User: How can a nanobody grip a mostly helical surface where aromatic rings lie among charged and polar side chains? The target is the Vacuole morphology and inheritance protein 14 domain-containing protein from Rozella allomycis, possibly a single domain of it.

Target sequence: MASEQQVLFKNLSDKLYEKRKIAAIEVERSVKDMWQNRDIAKIKQTIEYLSQEFAFSVFPNSRNGGLIGLAAVAIAMGEVIS

Starting nanobody: QVKLQESGGGLVQPGESLTLSCAVSVRFFSFVTLGWYRQAPGKQREMVASISIGDDTTYLDSVKGRFTVSRDNTKNTVKLQMNSLKPEDTAIYYCNANSIRGGREYDYWGQGTQVTVSS

Predicted starting complex, target first:
């Protein structure tokens, strides 16, 4: 019982760089879609989720996944604002 | 702490309807996949319905068209509308939540609610 979005969040913390890279690109796309739909609340929830459930983990791969995901959000927001 | 509380089970006659509800106490409910499972006596637990983060749904073939799963992200609930109930639907129904935390998958289960369809 796994959705494509569940796989995305699992892959952000994967040991394989290519899986992490693909997941980061999907986070960027998802955030741009949220912005186009004016769903600022969902963008905020995504930042909080990646921060609290990934970046603050005691596990190094989880922290890495959180930081990669948050960087992807920042890149997406920088592109849509410019 | 994650807590799941099912409600809405009971005894009904064939052809009747029931609505099961599950209150889910979990952080970031919008990022959780939710589902309903059932277990009849002497049988293995089986997935009945699942609803993803993106609201995509999946159903057991034998309930397709009769059961509908839905979620309310403002009330932190998942519901199962069960129509045209049959005796073979008799089982304990369990609410399930699947969370991804730090890339790891976690499953949480309620205690179950009995659904009995008289023969």

Advisor: It has to cover the rings while giving buried polar groups partners. All structures and binding outcomes here are predictions from modeled complexes, not measurements. Numbering is sequential along each chain rather than by an antibody scheme.

User: Binder Gly103, in CDR3, only grazes target Phe9, Lys10, Ser13 and Phe54. What does G103A do?

Advisor: Predicted affinity increases, and the edit is kept. Ala103 takes over from binder Gly102 in making a backbone hydrogen bond to target Ser62, while binder Arg101 gains a salt bridge with target Glu53. The methyl group may steady the loop.

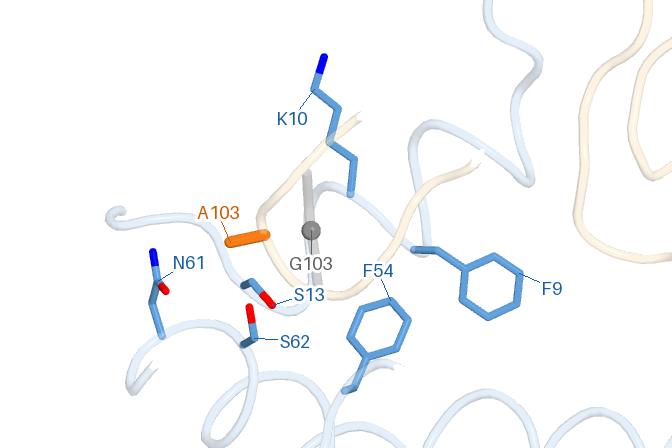
G103A near target Phe9, Lys10 and Ser62, with the old side chain gray, the new one orange and target residues blue. In every panel, a dashed line is a polar contact in that particular model; a bond that most other predictions lack is treated as absent in the text.

User: Binder Asn98, also in CDR3, hydrogen-bonds to target Gln6. What about N98H?

Advisor: This is computed to be favorable and joins the parent sequence. His98 packs against target Met1 and Ala2, with hydrogen bonds to the Met1 backbone and, through backbone, to Gln6. Covering the target's N-terminus probably helps.

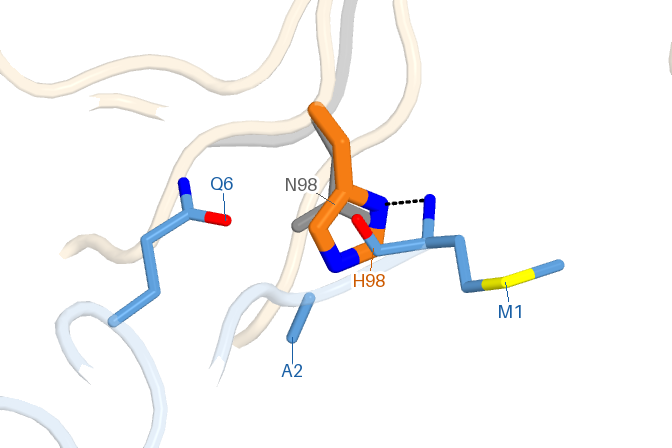
N98H with target Met1, Ala2 and Gln6.

User: In CDR1, binder Phe31 lies against target Phe9, Gln45, Thr46 and Tyr49, with a backbone hydrogen bond to Gln6. How does F31H fare?

Advisor: It is predicted to be strongly deleterious. No reliable binding arrangement emerges, perhaps because a smaller, polar ring suits this aromatic patch poorly.

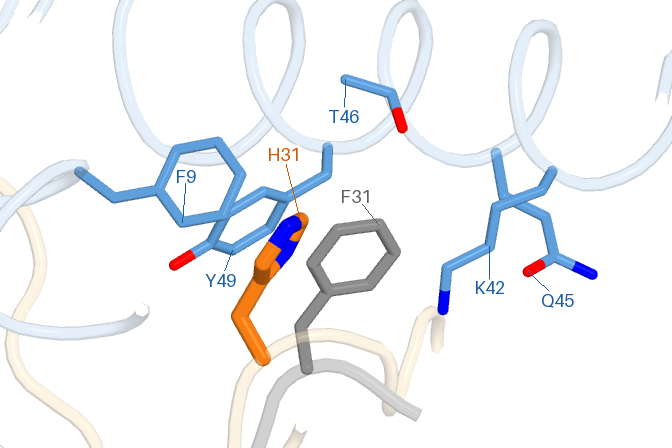
F31H overlaid on the parent pose, with target Phe9, Thr46 and Tyr49.

User: And F31M, at the same patch?

Advisor: The variant is inferior by the score, though less severely. Met31 keeps the other contacts but loses target Phe9, suggesting that a flexible hydrophobic chain only partly replaces the ring.

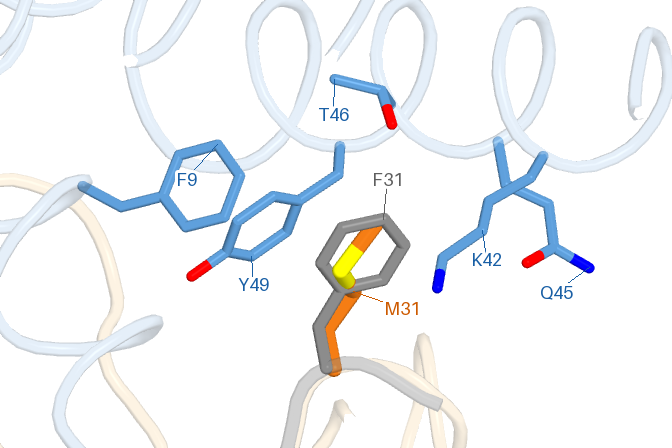
F31M with target Phe9, Gln45, Thr46 and Tyr49.

User: Binder Arg101 forms a salt bridge with target Glu53. What happens with R101L?

Advisor: Predicted affinity decreases sharply. The complex has no dependable model, plausibly because leucine offers the carboxylate no charged partner.

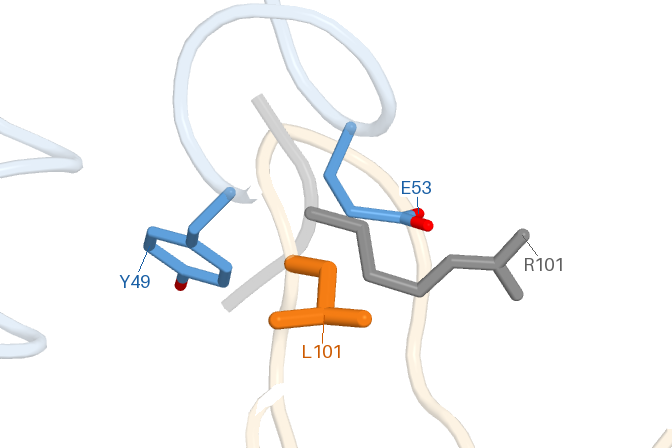
R101L with target Tyr49 and Glu53.

User: Binder Ala103 has its backbone hydrogen bond to target Ser62. What does A103G do now that His98 is present?

Advisor: The predicted effect is strongly negative. Gly103 merely brushes the target, and the Ser62 bond returns to binder Gly102. This supports the idea that alanine holds the loop in a useful shape.

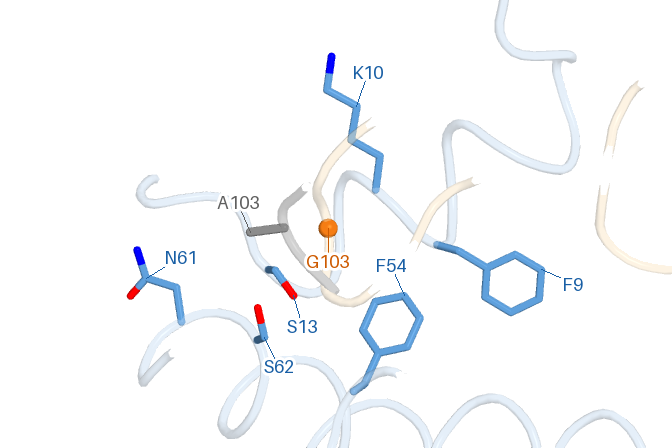
A103G with target Lys10, Ser13, Phe54 and Ser62.

User: Binder Arg27, in CDR1, hydrogen-bonds to target Gln52. What about R27G?

Advisor: It is computed to be highly unfavorable. Gly27 makes no lasting contact and the nanobody docks differently, so arginine may help set the orientation.

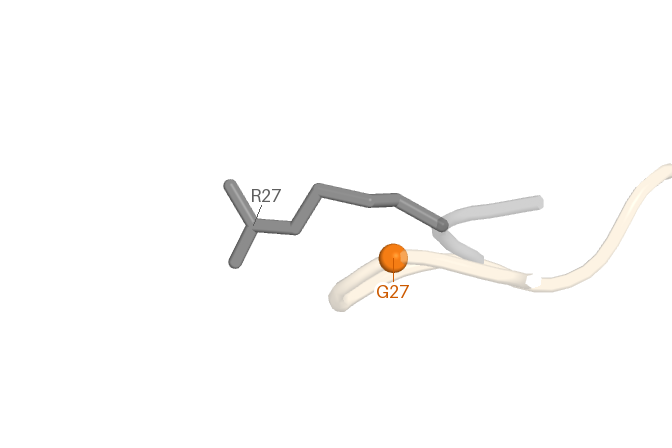
R27G with the parent binder overlaid on the variant's pose and no target residue near enough to draw.

User: In CDR2, binder Ile53 rests on target Gln5 and Gln6. How does I53M compare?

Advisor: It is superior by the score, so the parent sequence now carries G103A+N98H+I53M. Met53 keeps target Gln5 and trades Gln6 for Phe9. Its longer, unbranched chain seems better able to reach that ring.

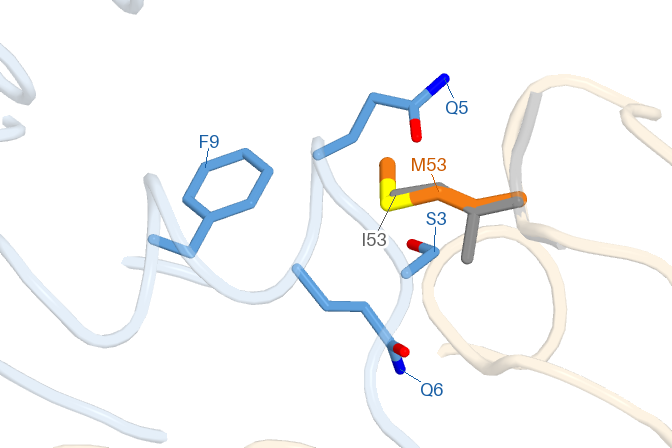
I53M with target Gln5, Gln6 and Phe9.

User: Next door, binder Ser52 has only a glancing contact with target Ser3 and Gln5. What does S52Y do?

Advisor: Predicted affinity decreases greatly. Tyr52 hydrogen-bonds to the target's Met1 backbone and packs against Ala2 and Ser3. However, binder His98 loses its packing there and binder Phe31 its bond to target Gln6, so the ring apparently displaces existing contacts.

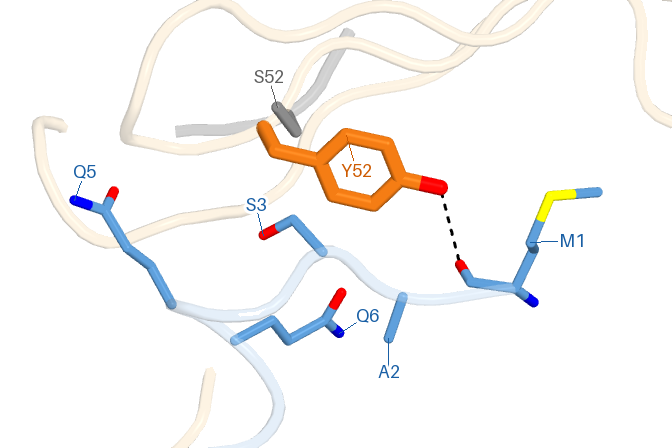
S52Y with target Met1, Ala2 and Ser3.

User: Binder Gly102 and target Glu53 share a hydrogen bond between their backbones. What about G102F?

Advisor: The edit is predicted to be very deleterious. Phe102 keeps that bond and lies against target Glu53, Ser57 and Phe59, but binder Ala103 loses its bond to target Ser62. The loop may need glycine's backbone freedom.

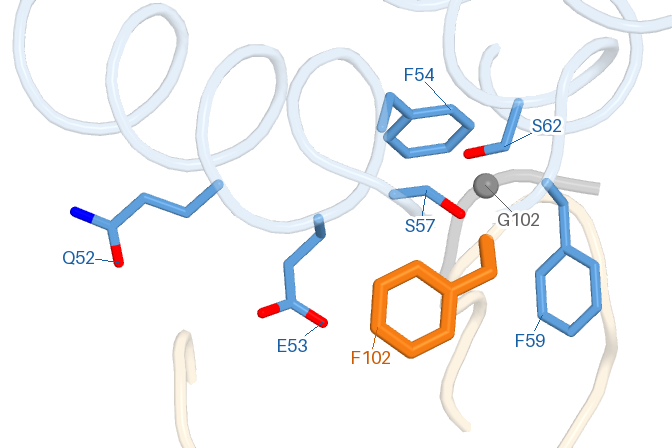
G102F with target Glu53, Ser57, Phe59 and Ser62.

User: Binder Phe28, in CDR1, covers target Glu48, Tyr49, Gln52 and Glu53. How does F28L fare?

Advisor: It is far inferior by the score. Leu28 reaches only target Glu48 and Tyr49, so spanning this helix face probably takes a broad ring.

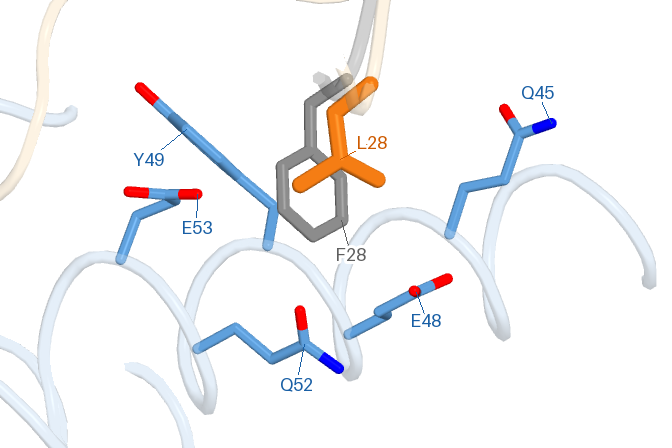
F28L with target Glu48, Tyr49, Gln52 and Glu53.

User: And F28R, against that same stretch?

Advisor: The predicted effect is markedly negative. No trustworthy pose is found. Despite the nearby glutamates, positive charge seems no substitute for aromatic packing.

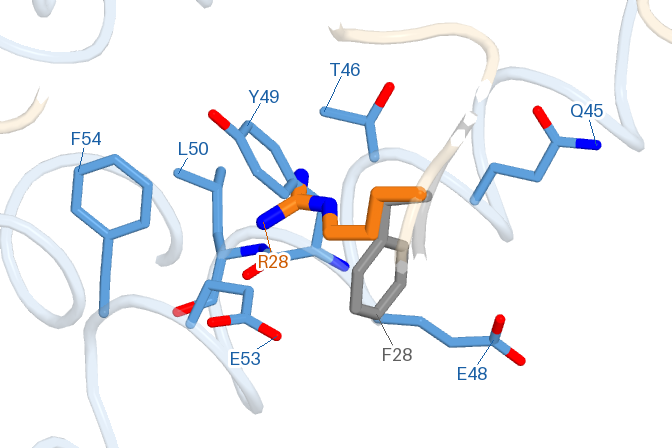
F28R overlaid on the parent pose, with target Glu48, Tyr49 and Glu53.

User: Binder His98 sits against target Met1 and Ala2, with a backbone hydrogen bond to Gln6. What does H98L do?

Advisor: It is predicted to be about neutral, and histidine stays. Leu98 makes the same contacts, suggesting that filling this space matters more than imidazole chemistry.

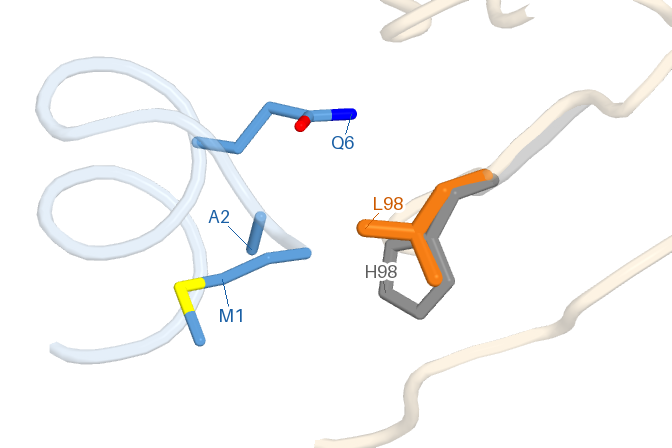
H98L with target Met1, Ala2 and Gln6.

User: Binder Ser99, in CDR3, scarcely meets target Gln6. What about S99V?

Advisor: Predicted affinity decreases steeply. Val99 has no stable target contact, while binder His98 loses its packing and binder Phe31 its bond to target Gln6. The branched side chain may distort the loop.

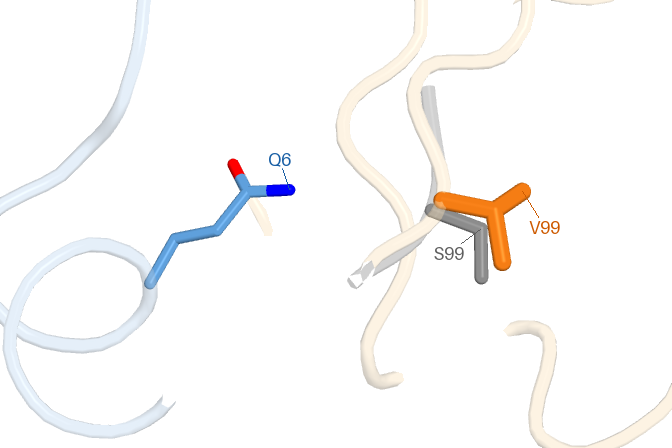
S99V with target Gln6.

User: And S99Y, replacing the same serine?

Advisor: This is computed to be very unfavorable. Tyr99 packs against target Tyr49 and Glu53 and hydrogen-bonds to Glu53, but binder Arg27 loses a salt bridge with that glutamate. Both replacements disturb other contacts, so a small residue seems to fit best.

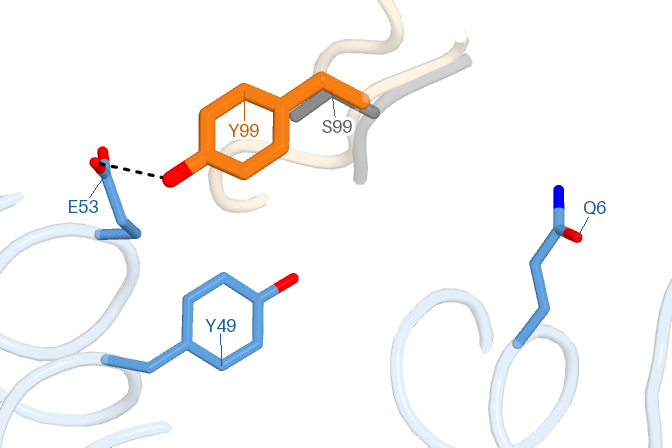
S99Y with target Gln6, Tyr49 and Glu53.

User: Back at binder Gly102, with its backbone bond to target Glu53, what does G102Y do?

Advisor: The variant is much inferior by the score. Tyr102 makes the same contacts as phenylalanine did, and the bond from binder Ala103 to target Ser62 again disappears. Either ring probably shifts the loop.

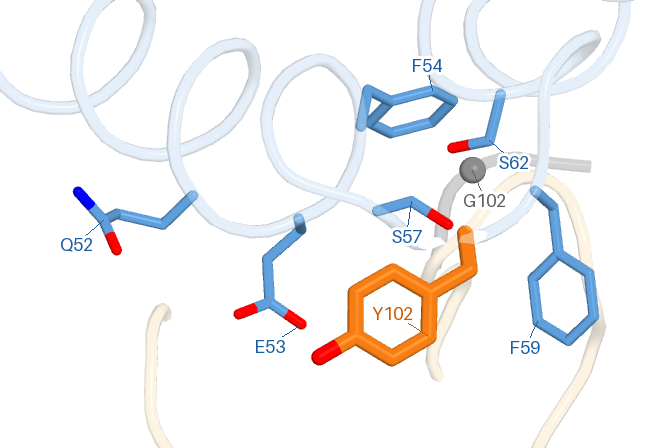
G102Y with target Glu53, Ser57, Phe59 and Ser62.

User: What if R101Y replaces the binder arginine that pairs with target Glu53?

Advisor: The predicted effect is heavily negative. Tyr101 rests against the glutamate but cannot form a salt bridge. Together with leucine, this points to a need for positive charge.

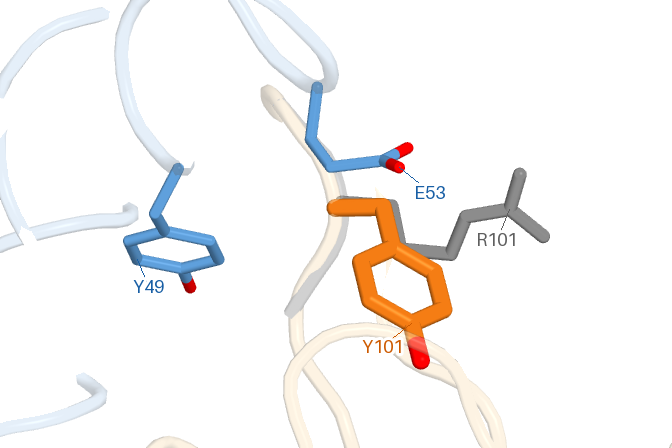
R101Y with target Tyr49 and Glu53.

User: Binder Ile100 packs against target Gln6 and Lys10, with a backbone hydrogen bond to Tyr49. What about I100F?

Advisor: It is predicted to be severely deleterious. Phe100 keeps those contacts and adds target Ala2, but binder Glu105 loses its packing and salt bridge with target Lys10. The larger ring may crowd that pair apart.

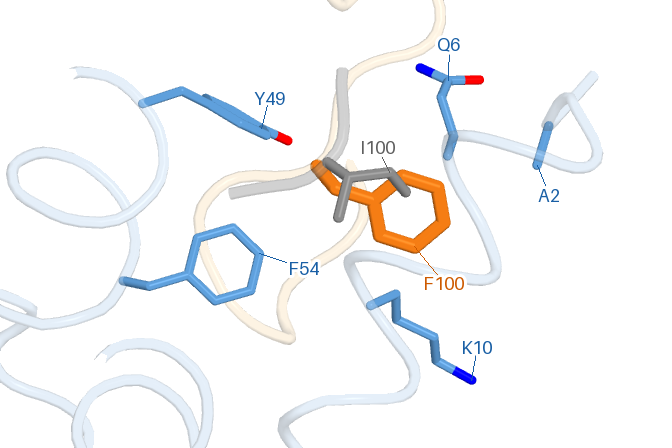
I100F with target Ala2, Gln6, Lys10 and Tyr49.

User: Which design is best overall, and what does this target want?

Advisor: The best is I53M+N98H+G103A, which is far superior to the start by the score and has a confidently modeled interface.

Final nanobody: QVKLQESGGGLVQPGESLTLSCAVSVRFFSFVTLGWYRQAPGKQREMVASISMGDDTTYLDSVKGRFTVSRDNTKNTVKLQMNSLKPEDTAIYYCNAHSIRGAREYDYWGQGTQVTVSS

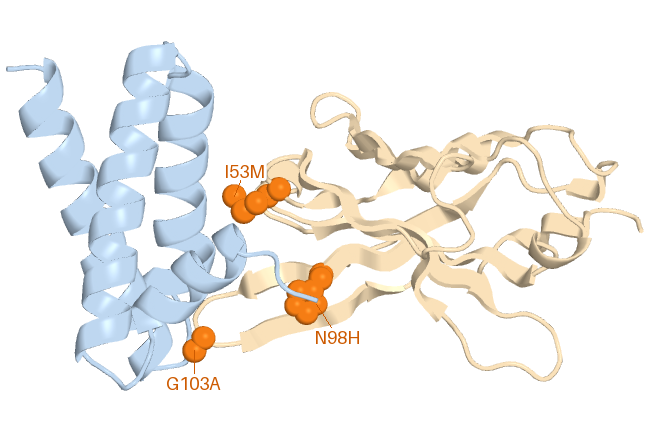
The whole final complex, with the target pale blue, the binder pale orange and side chains that differ from the start as orange spheres.

The predictions favor phenylalanine at binder positions 28 and 31, flanking target Tyr49, and methionine at 53 to reach target Phe9. They favor arginine at binder positions 27 and 101, facing target Gln52 and Glu53. In the rest of CDR3, they prefer histidine or leucine at 98 against the target's N-terminus, isoleucine at 100, and glycine then alanine at 102 and 103 for backbone bonds to target Glu53 and Ser62. Binder Glu105 pairs with target Lys10, and binder Ser30 and Thr33 hydrogen-bond to target Gln45 and Gln6, though these three are not varied.

The models argue against replacing either phenylalanine or either arginine, and against adding bulk at binder positions 52, 99, 100 and 102. Aromatic rings at those four positions gain contacts of their own, but each costs established ones and lowers predicted affinity.